Designing a nanobody against a Nocardia SCP2 domain-containing protein

The site on this Nocardia SCP2 domain-containing protein posed a problem of mixed chemistry. A binder had to cover a helical face where small, nonpolar and acidic side chains mingled, accommodate an arginine in the adjoining loop, and satisfy the backbone hydrogen-bonding groups of a nearby strand. All structures and binding effects described here were computed, and none was measured.

Target sequence: MAATSKLEYVSPEWLDAVASIVAGLLRGHDLDALDYCLCEDLTDPPPGRANTPAGTLSWFIRIRDNTFEVGGGTVDEPTVRIVADYATHHDLSRRIWAGNPDAIAAARHRRHLATTSGQLRVEGDLPAAPPTIRELITHLHDPVAEITA

Starting nanobody: DVQLVESGGGLVQPGGSLRLSCAYSGSSFYLDSADWYRQAPGKERELVAGIDRGFGDGADSTNYADSVKGRFTISRDSAKNTVYLQMNSLKPEDTAVYYCNALMKRRYRARQYWGQGTQVTVSS

A model of the two together, with the target as the first chain:
């Protein structure tokens, strides 16, 4: 009997599941030339959920030395840092795209509005990410959304 | 920290067999998945076989490159902290350095690791 329960956003169990999803998406790809780290710092998380001294709930994906790592906490000098209000980013991360161009466009529009309102900030040049990284981020979205409570 | 150590390589005649072992160690980490890759001189590294841990009592999931299906079998023994690649009906084209790659997990952290490789030479 398989369990299909959703996991609390950025919990240890969620990070465990995300790491397995990332592993599947990267399997067989040559990572040798990649040096990339995406960090998300979520501000104002629910009480007791912060995992950094600054009071954020943070997590990262790092690709370096032909390997990858997924972990909780923040990193000092990521390639791209997303700083986002927990409630806003949690809502966005759970929306299913299903490969629908309209859903993807709506998601980009919502991220733009969050940016102009100060609810989301991106440090670094995410659109300039190497193709393998862009494909990872795009394909990671729906599987992660499906497991996120 | 985590270490992956491959062994079991060597020189074998065409049609022969070898079993490669990938022993993993590291306090507080457990294996989630493992792959065997190989790289022959002048060629790119290629995925040969992969194994993903099954849930609870569920069976592990395995996958293979077309060039080795039916000849190679990947397996694991959690009690021995080892992943195996059984290679049967070996051909000169299987000559390569074989690398173990594993996703190792602990609470709040998962990281991929590589071994140093073991040479397999298939020659008369």
């Amino acid at each position: 009997m398989a369990a299909t329960s959703k996991l609390e956003y950025v919990s240890p169990e969620w990070l465990d599941a995300v790491a397995s999803i990332v592993a599947g998406l990267l399997r067989g790809h040559d990572l040798d030339a990649l040096d990339y780290c995406l960090c998300e710092d979520l501000t104002d998380p629910p009480p007791g959920r912060a995992n950094t001294p600054a009071g954020t709930l943070s997590w990262f994906i790092r690709i370096r030395d032909n390997t990858f790592e997924v972990g909780g906490g923040t990193v000092d000098e990521p390639t791209v840092r997303i700083v986002a209000d927990y409630a806003t980013h949690h809502d966005l991360s759970r929306r299913i795209w299903a490969g629908n161009p309209d859903a993807i466009a709506a998601a980009r529009h919502r991220r733009h509005l969050a940016t102009t309102s100060g609810q989301l900030r991106v440090e670094g040049d995410l659109p300039a990410a190497p193709p393998t990284i862009r494909e990872l981020i795009t394909h990671l979205h729906d599987p992660v959304a499906e497991i996120t409570a | 920290d985590v270490q992956l150590v491959e062994s079991g390589g060597g020189l074998v005649q065409p049609g022969g067999s070898l079993r490669l072992s990938c022993a993993y160690s590291g306090s507080s980490f457990y294996l989630d998945s493992a792959d065997w890759y190989r790289q022959a001189p002048g060629k790119e590294r290629e995925l040969v076989a992969g194994i993903d841990r099954g849930f609870g009592d569920g069976a592990d999931s395995t996958n293979y490159a077309d060039s080795v299906k039916g000849r190679f079998t990947i397996s694991r023994d959690s009690a021995k902290n080892t992943v195996y690649l059984q290679m049967n009906s070996l051909k000169p084209e299987d000559t390569a350095v074989y690398y173990c790659n594993a996703l190792m997990k602990r609470r709040y952290r998962a990281r991929q690791y590589w071994g140093q490789g073991t040479q397999v030479t298939v020659s008369s």

Residues are numbered sequentially along each chain, without an antibody numbering scheme. In the starting model, the binder's CDR3 ran along the target's strand, pairing backbones with F68, V70 and G72. Binder K105 formed a salt bridge with target D16 on the helix, while binder D35 and D52 both paired with target R27 in the loop. Each trial mutated the working design, the best nanobody found up to that point.

1. Y30K in CDR1, with K105R and A110E in CDR3, seemed strongly unfavorable to predicted binding. The variant could not be placed reliably on the target. Previously, Y30 and K105 had hydrogen-bonded to target D16, and the backbone of A110 to target V70. A glutamate beside the target's nonpolar F68 may have been costly, but the mutations could not be judged separately.

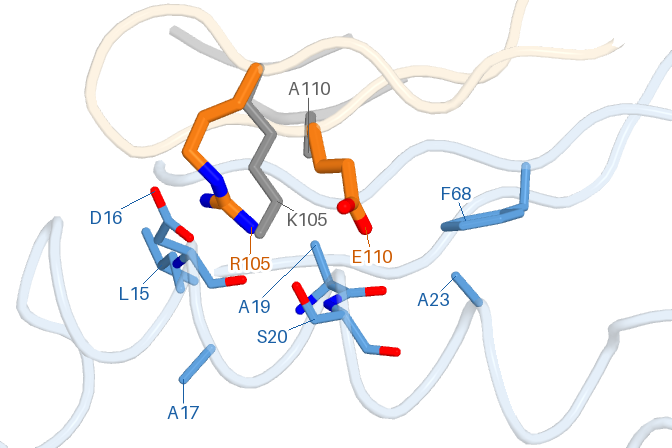
K105R and A110E, laid onto the earlier pose near target D16, S20 and F68, with old side chains gray, new ones orange and target residues blue. Here and below, any dashes link polar atoms that lie close in one sampled model; the discussion ignores those that don't recur across predictions.

2. Predicted affinity after Y108F in CDR3 stood about level with that of the working design. Phenylalanine kept tyrosine's contact with target P12 and its backbone hydrogen bond to target G72, suggesting that the hydroxyl contributed little in this pose. Y108 was retained.

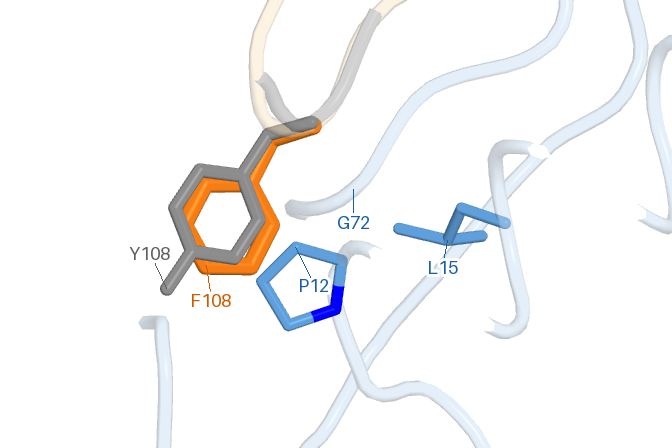
Y108F beside target P12, L15 and G72.

3. Modelled engagement of the target by the CDR2 variant D52R intensified greatly. The mutation exchanged a salt bridge to target R27 for a neighboring positive charge, which would ordinarily repel it. Binder framework residue N63 gained a hydrogen bond to R27, but the contacts did not adequately explain so large a gain. D52R entered the working design.

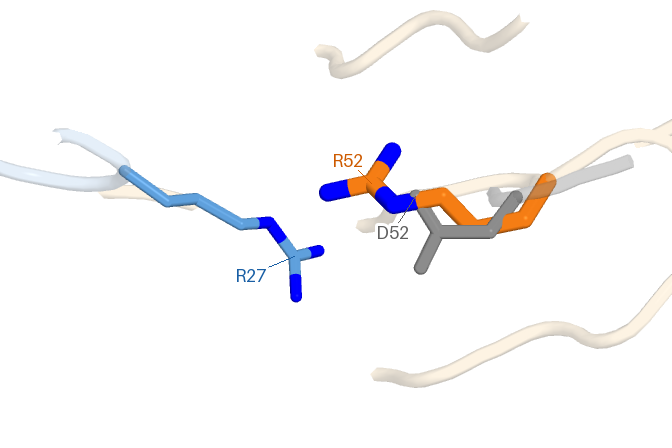
D52R beside target R27.

4. For R109T with R111Y, both in CDR3, the predicted result was a large loss relative to the working design. T109 still touched target E69 but could not keep arginine's salt bridge, while Y111 added a hydrogen bond to that glutamate. Elsewhere, binder K105 lost its salt bridge to target D16, and binder R107 left target P12. The cost may therefore have come from a wider loosening of CDR3.

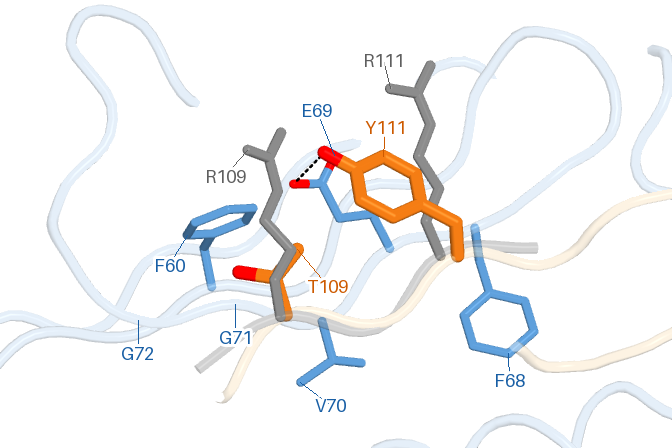
R109T and R111Y near target F68, E69 and V70.

5. D32N in CDR1, with K105R and Y108K in CDR3, appeared highly unfavorable to modelled binding. The pose shifted. N32 no longer held a negative charge near target D16, but only grazed target A23. R105 lay against target A19 and S20 without lysine's salt bridge to D16. K108 exchanged tyrosine's contacts with target P12 and G72 for L15, D16 and V70, and binder Y30 lost its hydrogen bond. The new contacts evidently did not compensate.

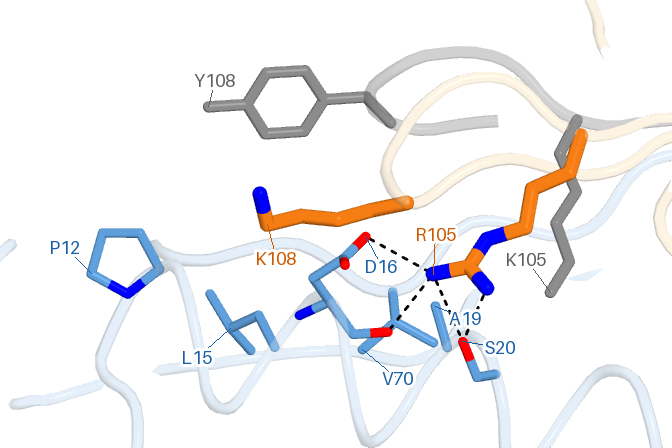
Y108K and K105R near target L15, D16, S20 and V70, with the old binder laid onto the new pose.

6. Predicted affinity after L103I and A110G in CDR3 stood above that of the working design. Again the pose moved. L103 had touched target F68, whereas I103 also reached A23, L26 and R27. The backbone at binder position 110 switched partners from target V70 to F68, with binder Y108 now pairing with V70. Binder S33 met target R27, and R52 bonded to the backbone of target S20. A branched hydrophobe and a residue without a side chain plausibly let CDR3 fit more closely between helix and strand. Both mutations were carried forward.

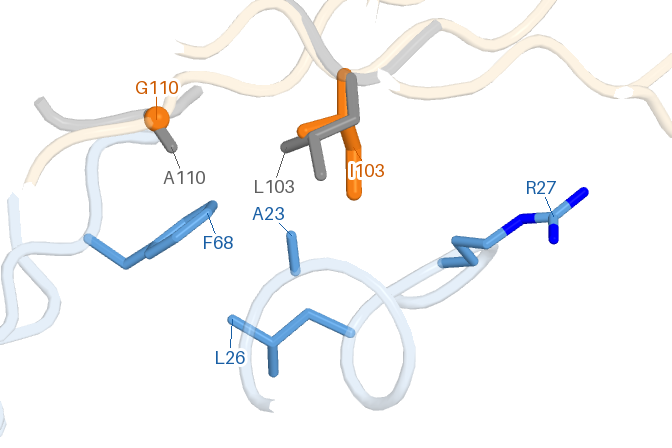
L103I and A110G near target A23, L26, R27 and F68, with the old binder laid onto the new pose.

7. With G50S in CDR2 and Y108H and G110A in CDR3, predicted engagement waned sharply. No dependable model of the complex emerged. G50 had skimmed target R27, Y108 had rested on target L15 and D16, and G110 had paired with target F68. Alanine had served at position 110 earlier, so any crowding by its methyl group would have depended on the pose or the other mutations.

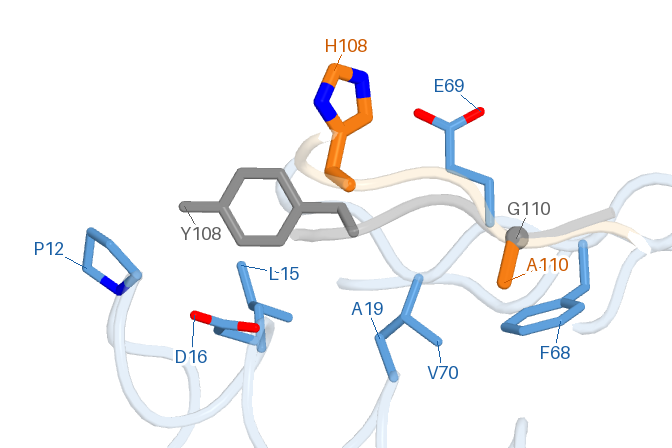
Y108H and G110A near target L15, D16, F68 and V70, laid onto the earlier pose.

8. For I51T in CDR2, with I103D and G110N in CDR3, the computed result was a heavy loss. The binding geometry became uncertain. I51 had made only glancing contact with target R27, but I103 had sat among target A23, L26 and F68. Burying an aspartate there would be expected to cost its hydration, although asparagine at the strand-pairing position 110 could also have been responsible.

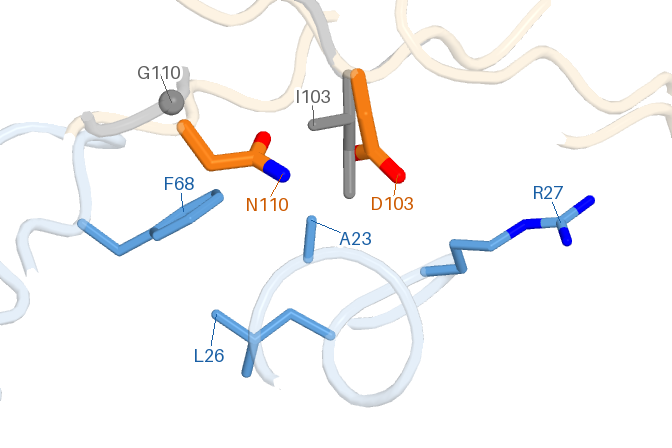
G110N and I103D near target A23, L26, R27 and F68, laid onto the earlier pose.

9. D32N and S33P in CDR1, with G110F in CDR3, seemed very unfavorable to predicted binding. This variant also lacked a trustworthy pose. D32 had been marginal to the interface, while S33 had touched target R27. Proline may have distorted CDR1, or phenylalanine may have found too little room where G110 had met target F68.

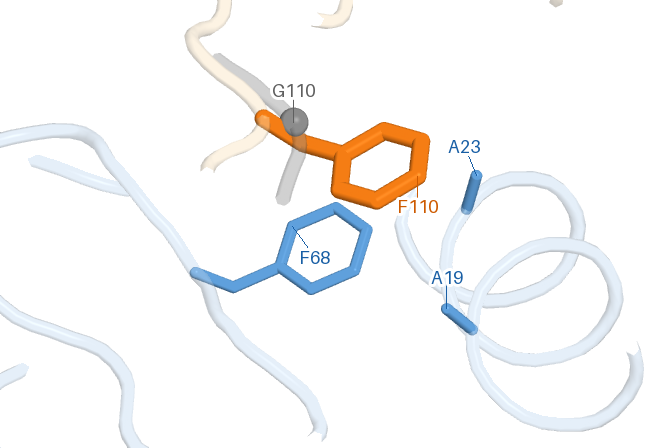
G110F near target A19, A23 and F68.

10. Modelled affinity after R111Y alone, in CDR3, stood below that of the working design. Arginine had lain against target N66, whereas tyrosine lay against T67, and binder Y108 gained contact with target P12. A flexible, positive side chain perhaps suited this polar surface near target D65 better than a ring did. R111 stayed.

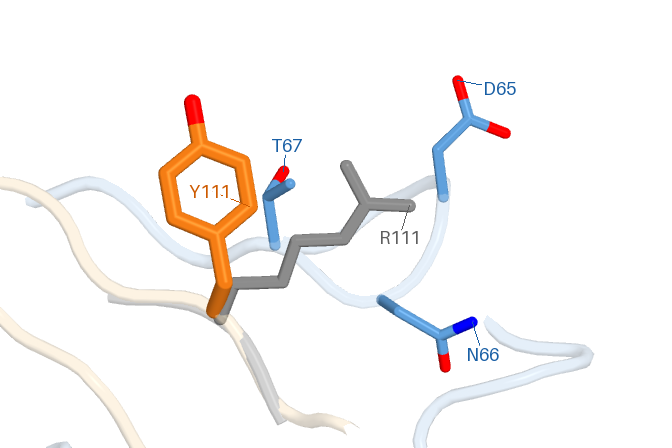
R111Y beside target D65, N66 and T67.

11. Predicted engagement fell steeply with I51V in CDR2 and Y108W and G110L in CDR3. The model gave no credible placement from which to read new contacts. The changes at 108 and 110 enlarged residues whose backbones had paired with target V70 and F68, making crowding along the strand a reasonable suspicion.

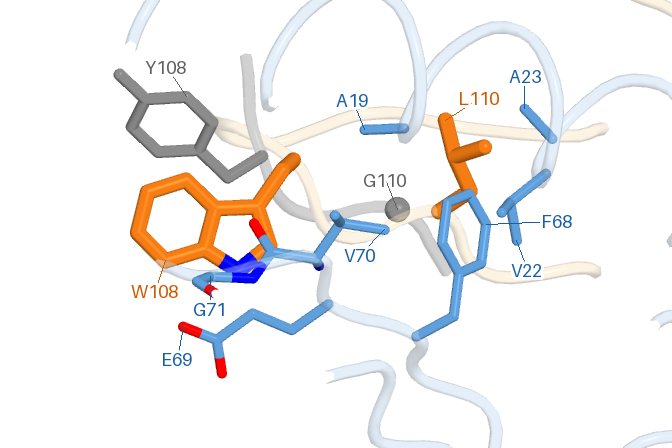
Y108W and G110L near target A19, F68 and V70, laid onto the earlier pose.

12. For S33Q in CDR1 with R52K in CDR2, the prediction was a large loss of binding. Q33 still touched target R27, but K52 only brushed target S20 and G24, losing arginine's hydrogen bond to the S20 backbone. Binder I103 also lost contact with target L26 and R27. Keeping a positive charge at 52 was thus insufficient here, though the longer glutamine might itself have disturbed the fit.

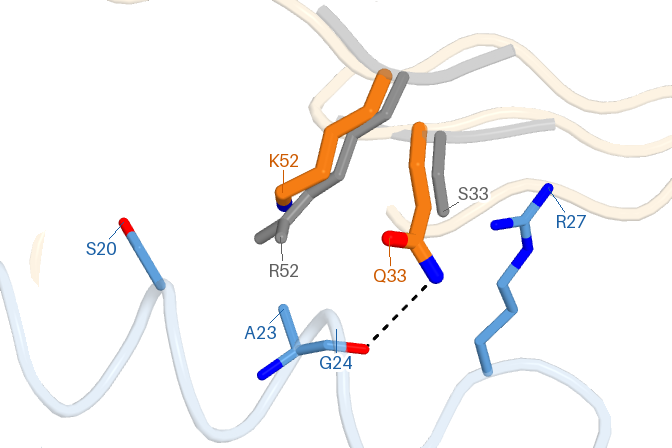
R52K and S33Q near target S20, G24 and R27.

13. I51V by itself, in CDR2, seemed inconsequential for predicted binding. Both side chains made only slight contact with target R27, so removing a carbon changed little. This pointed to the CDR3 mutations as the likelier cause of the loss in trial 11. The working design kept I51.

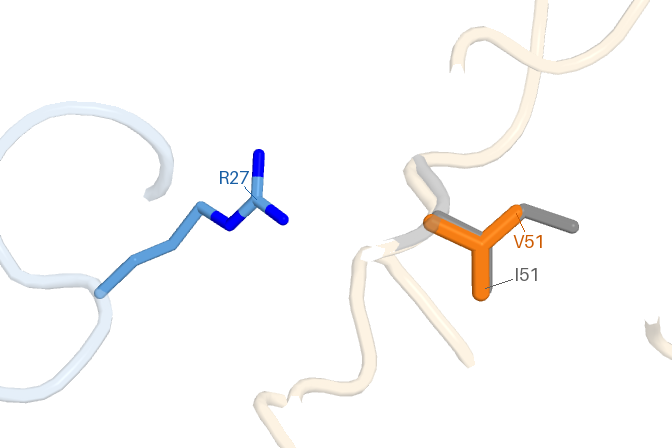
I51V near target R27.

14. Computed affinity after D35T in CDR1, G50Y in CDR2 and Q112Y in CDR3 stood far below that of the working design. T35 and Y50 both touched target R27, but the salt bridge from D35 was gone. Y112 kept its backbone pairing with target N66, yet traded glutamine's hydrogen bonds to the target's H29 and L31 backbone for one to L26. Added bulk apparently failed to replace these specific polar interactions.

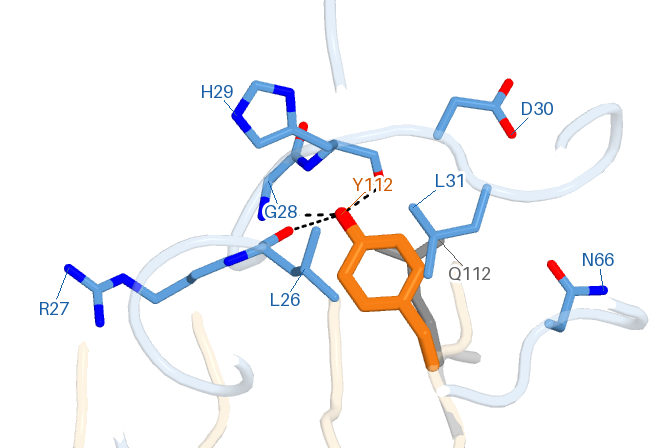
Q112Y among target L26, R27, H29, L31 and N66.

15. Modelled engagement by the CDR3 variant R111K persisted essentially unchanged. Lysine kept arginine's contact with target N66 and also touched T67. Since tyrosine had reached T67 too and fared worse, charge or flexibility probably mattered more than that contact. Arginine was retained.

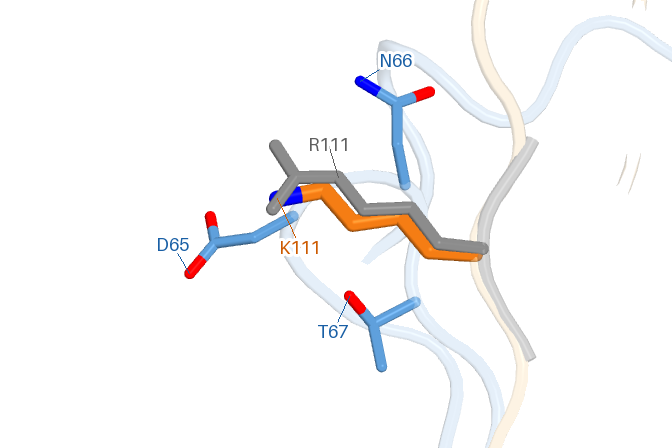
R111K beside target D65, N66 and T67.

16. For I51V in CDR2 with G110S in CDR3, the predicted result was a severe loss. The pose shifted, V51 had no stable target contact, and the backbone at 110 returned from target F68 to V70. Binder S33 left target R27, and R52 lost its bond to target S20. Because I51V alone had been neutral, serine was the likely cause, perhaps because even its small side chain disfavored the newer strand pairing.

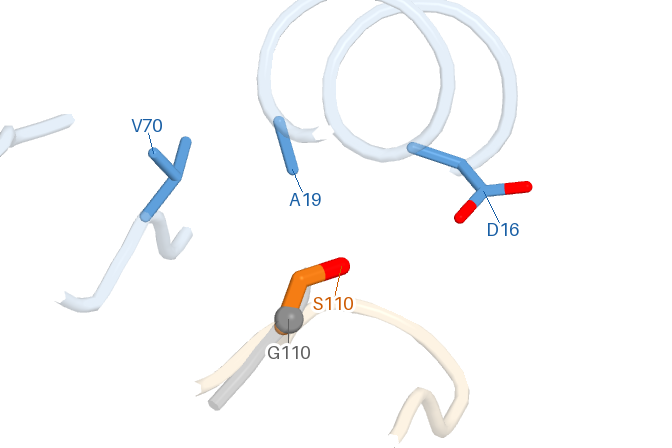
G110S near target D16, A19 and V70, with the old binder laid onto the new pose.

17. G50L in CDR2, with I103L and Q112G in CDR3, appeared strongly unfavorable to computed binding. L50, like glycine, hardly reached target R27. L103 kept target A23 and F68 but lost L26 and R27. G112 retained a backbone bond to target N66 but had no side chain to bond with H29 and L31. Either CDR3 change could have loosened the hold on the target's loop.

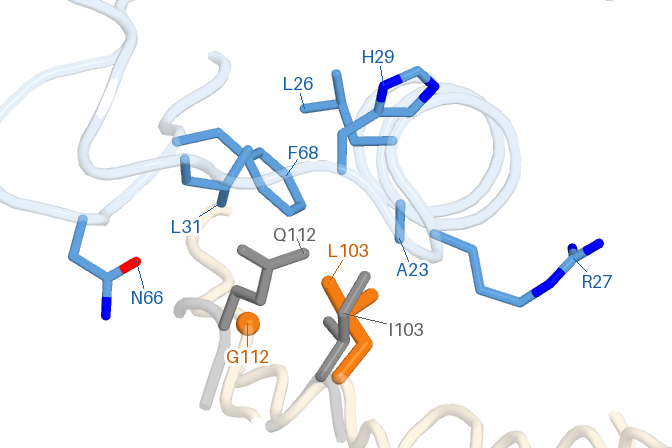
I103L and Q112G near target A23, L26, H29, L31 and F68.

18. Predicted affinity after D32Y in CDR1, with K105M and R109S in CDR3, stood above that of the working design. Where aspartate had grazed target A23, Y32 covered A23 and G24 and hydrogen-bonded to the G24 backbone. M105 gave up lysine's salt bridge to target D16 and hydrogen bond to S20, but extended its contacts from A19 and S20 to A23 and F68. S109 still touched target E69, without a salt bridge. Better nonpolar coverage of the helix plausibly outweighed the lost charge pairs, though no mutation was isolated. All three were kept.

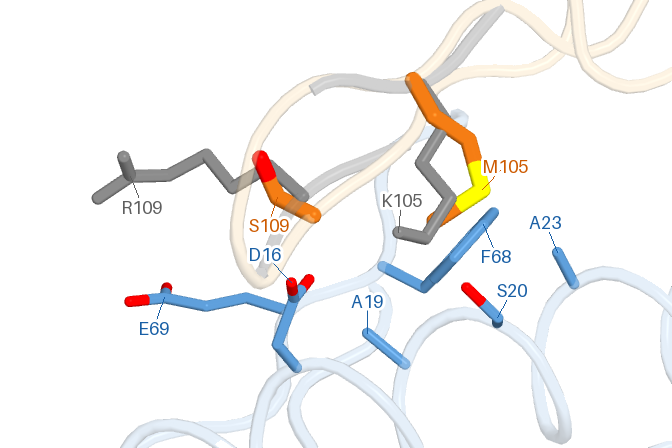
K105M and R109S near target D16, A19, A23, F68 and E69.

The design from trial 18 was the best overall, carrying D32Y, D52R, L103I, K105M, R109S and A110G. It was predicted to bind far better than the start, with a confidently modelled interface.

Final nanobody: DVQLVESGGGLVQPGGSLRLSCAYSGSSFYLYSADWYRQAPGKERELVAGIRRGFGDGADSTNYADSVKGRFTISRDSAKNTVYLQMNSLKPEDTAVYYCNAIMMRRYSGRQYWGQGTQVTVSS

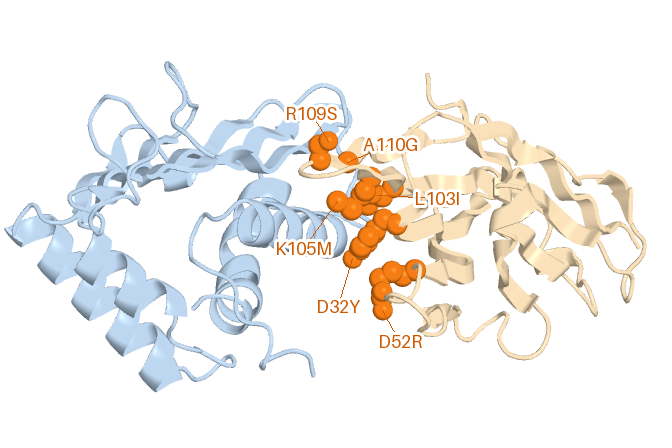
The final complex, with the target pale blue, the binder pale orange and side chains that differ from the start shown as orange spheres.

The predictions favored a binder that covers the target's A19, A23, G24 and F68 with largely nonpolar side chains, here Y32, I103 and M105. They also favored backbone pairing of binder 108, 110 and 112 with target V70, F68 and N66. Position 108 carried an aromatic ring, and 112 a glutamine able to hydrogen-bond to the target's loop backbone. Glycine was preferred at 110: once it was in place, every variant replacing it fared far worse, although each carried other mutations.

Around target R27, the favored arrangement was a small S33, an acidic D35 and, unexpectedly, arginine at 52. Position 111 accepted arginine or lysine, and 51 isoleucine or valine. The predictions argued against a ring at 111 and, less directly, against added bulk at 50 or 110, charge at 103 and loss of D35 or Q112. Salt bridges to target D16 and E69 were dispensable in the final combination, which relied instead on close nonpolar fit and backbone hydrogen bonds.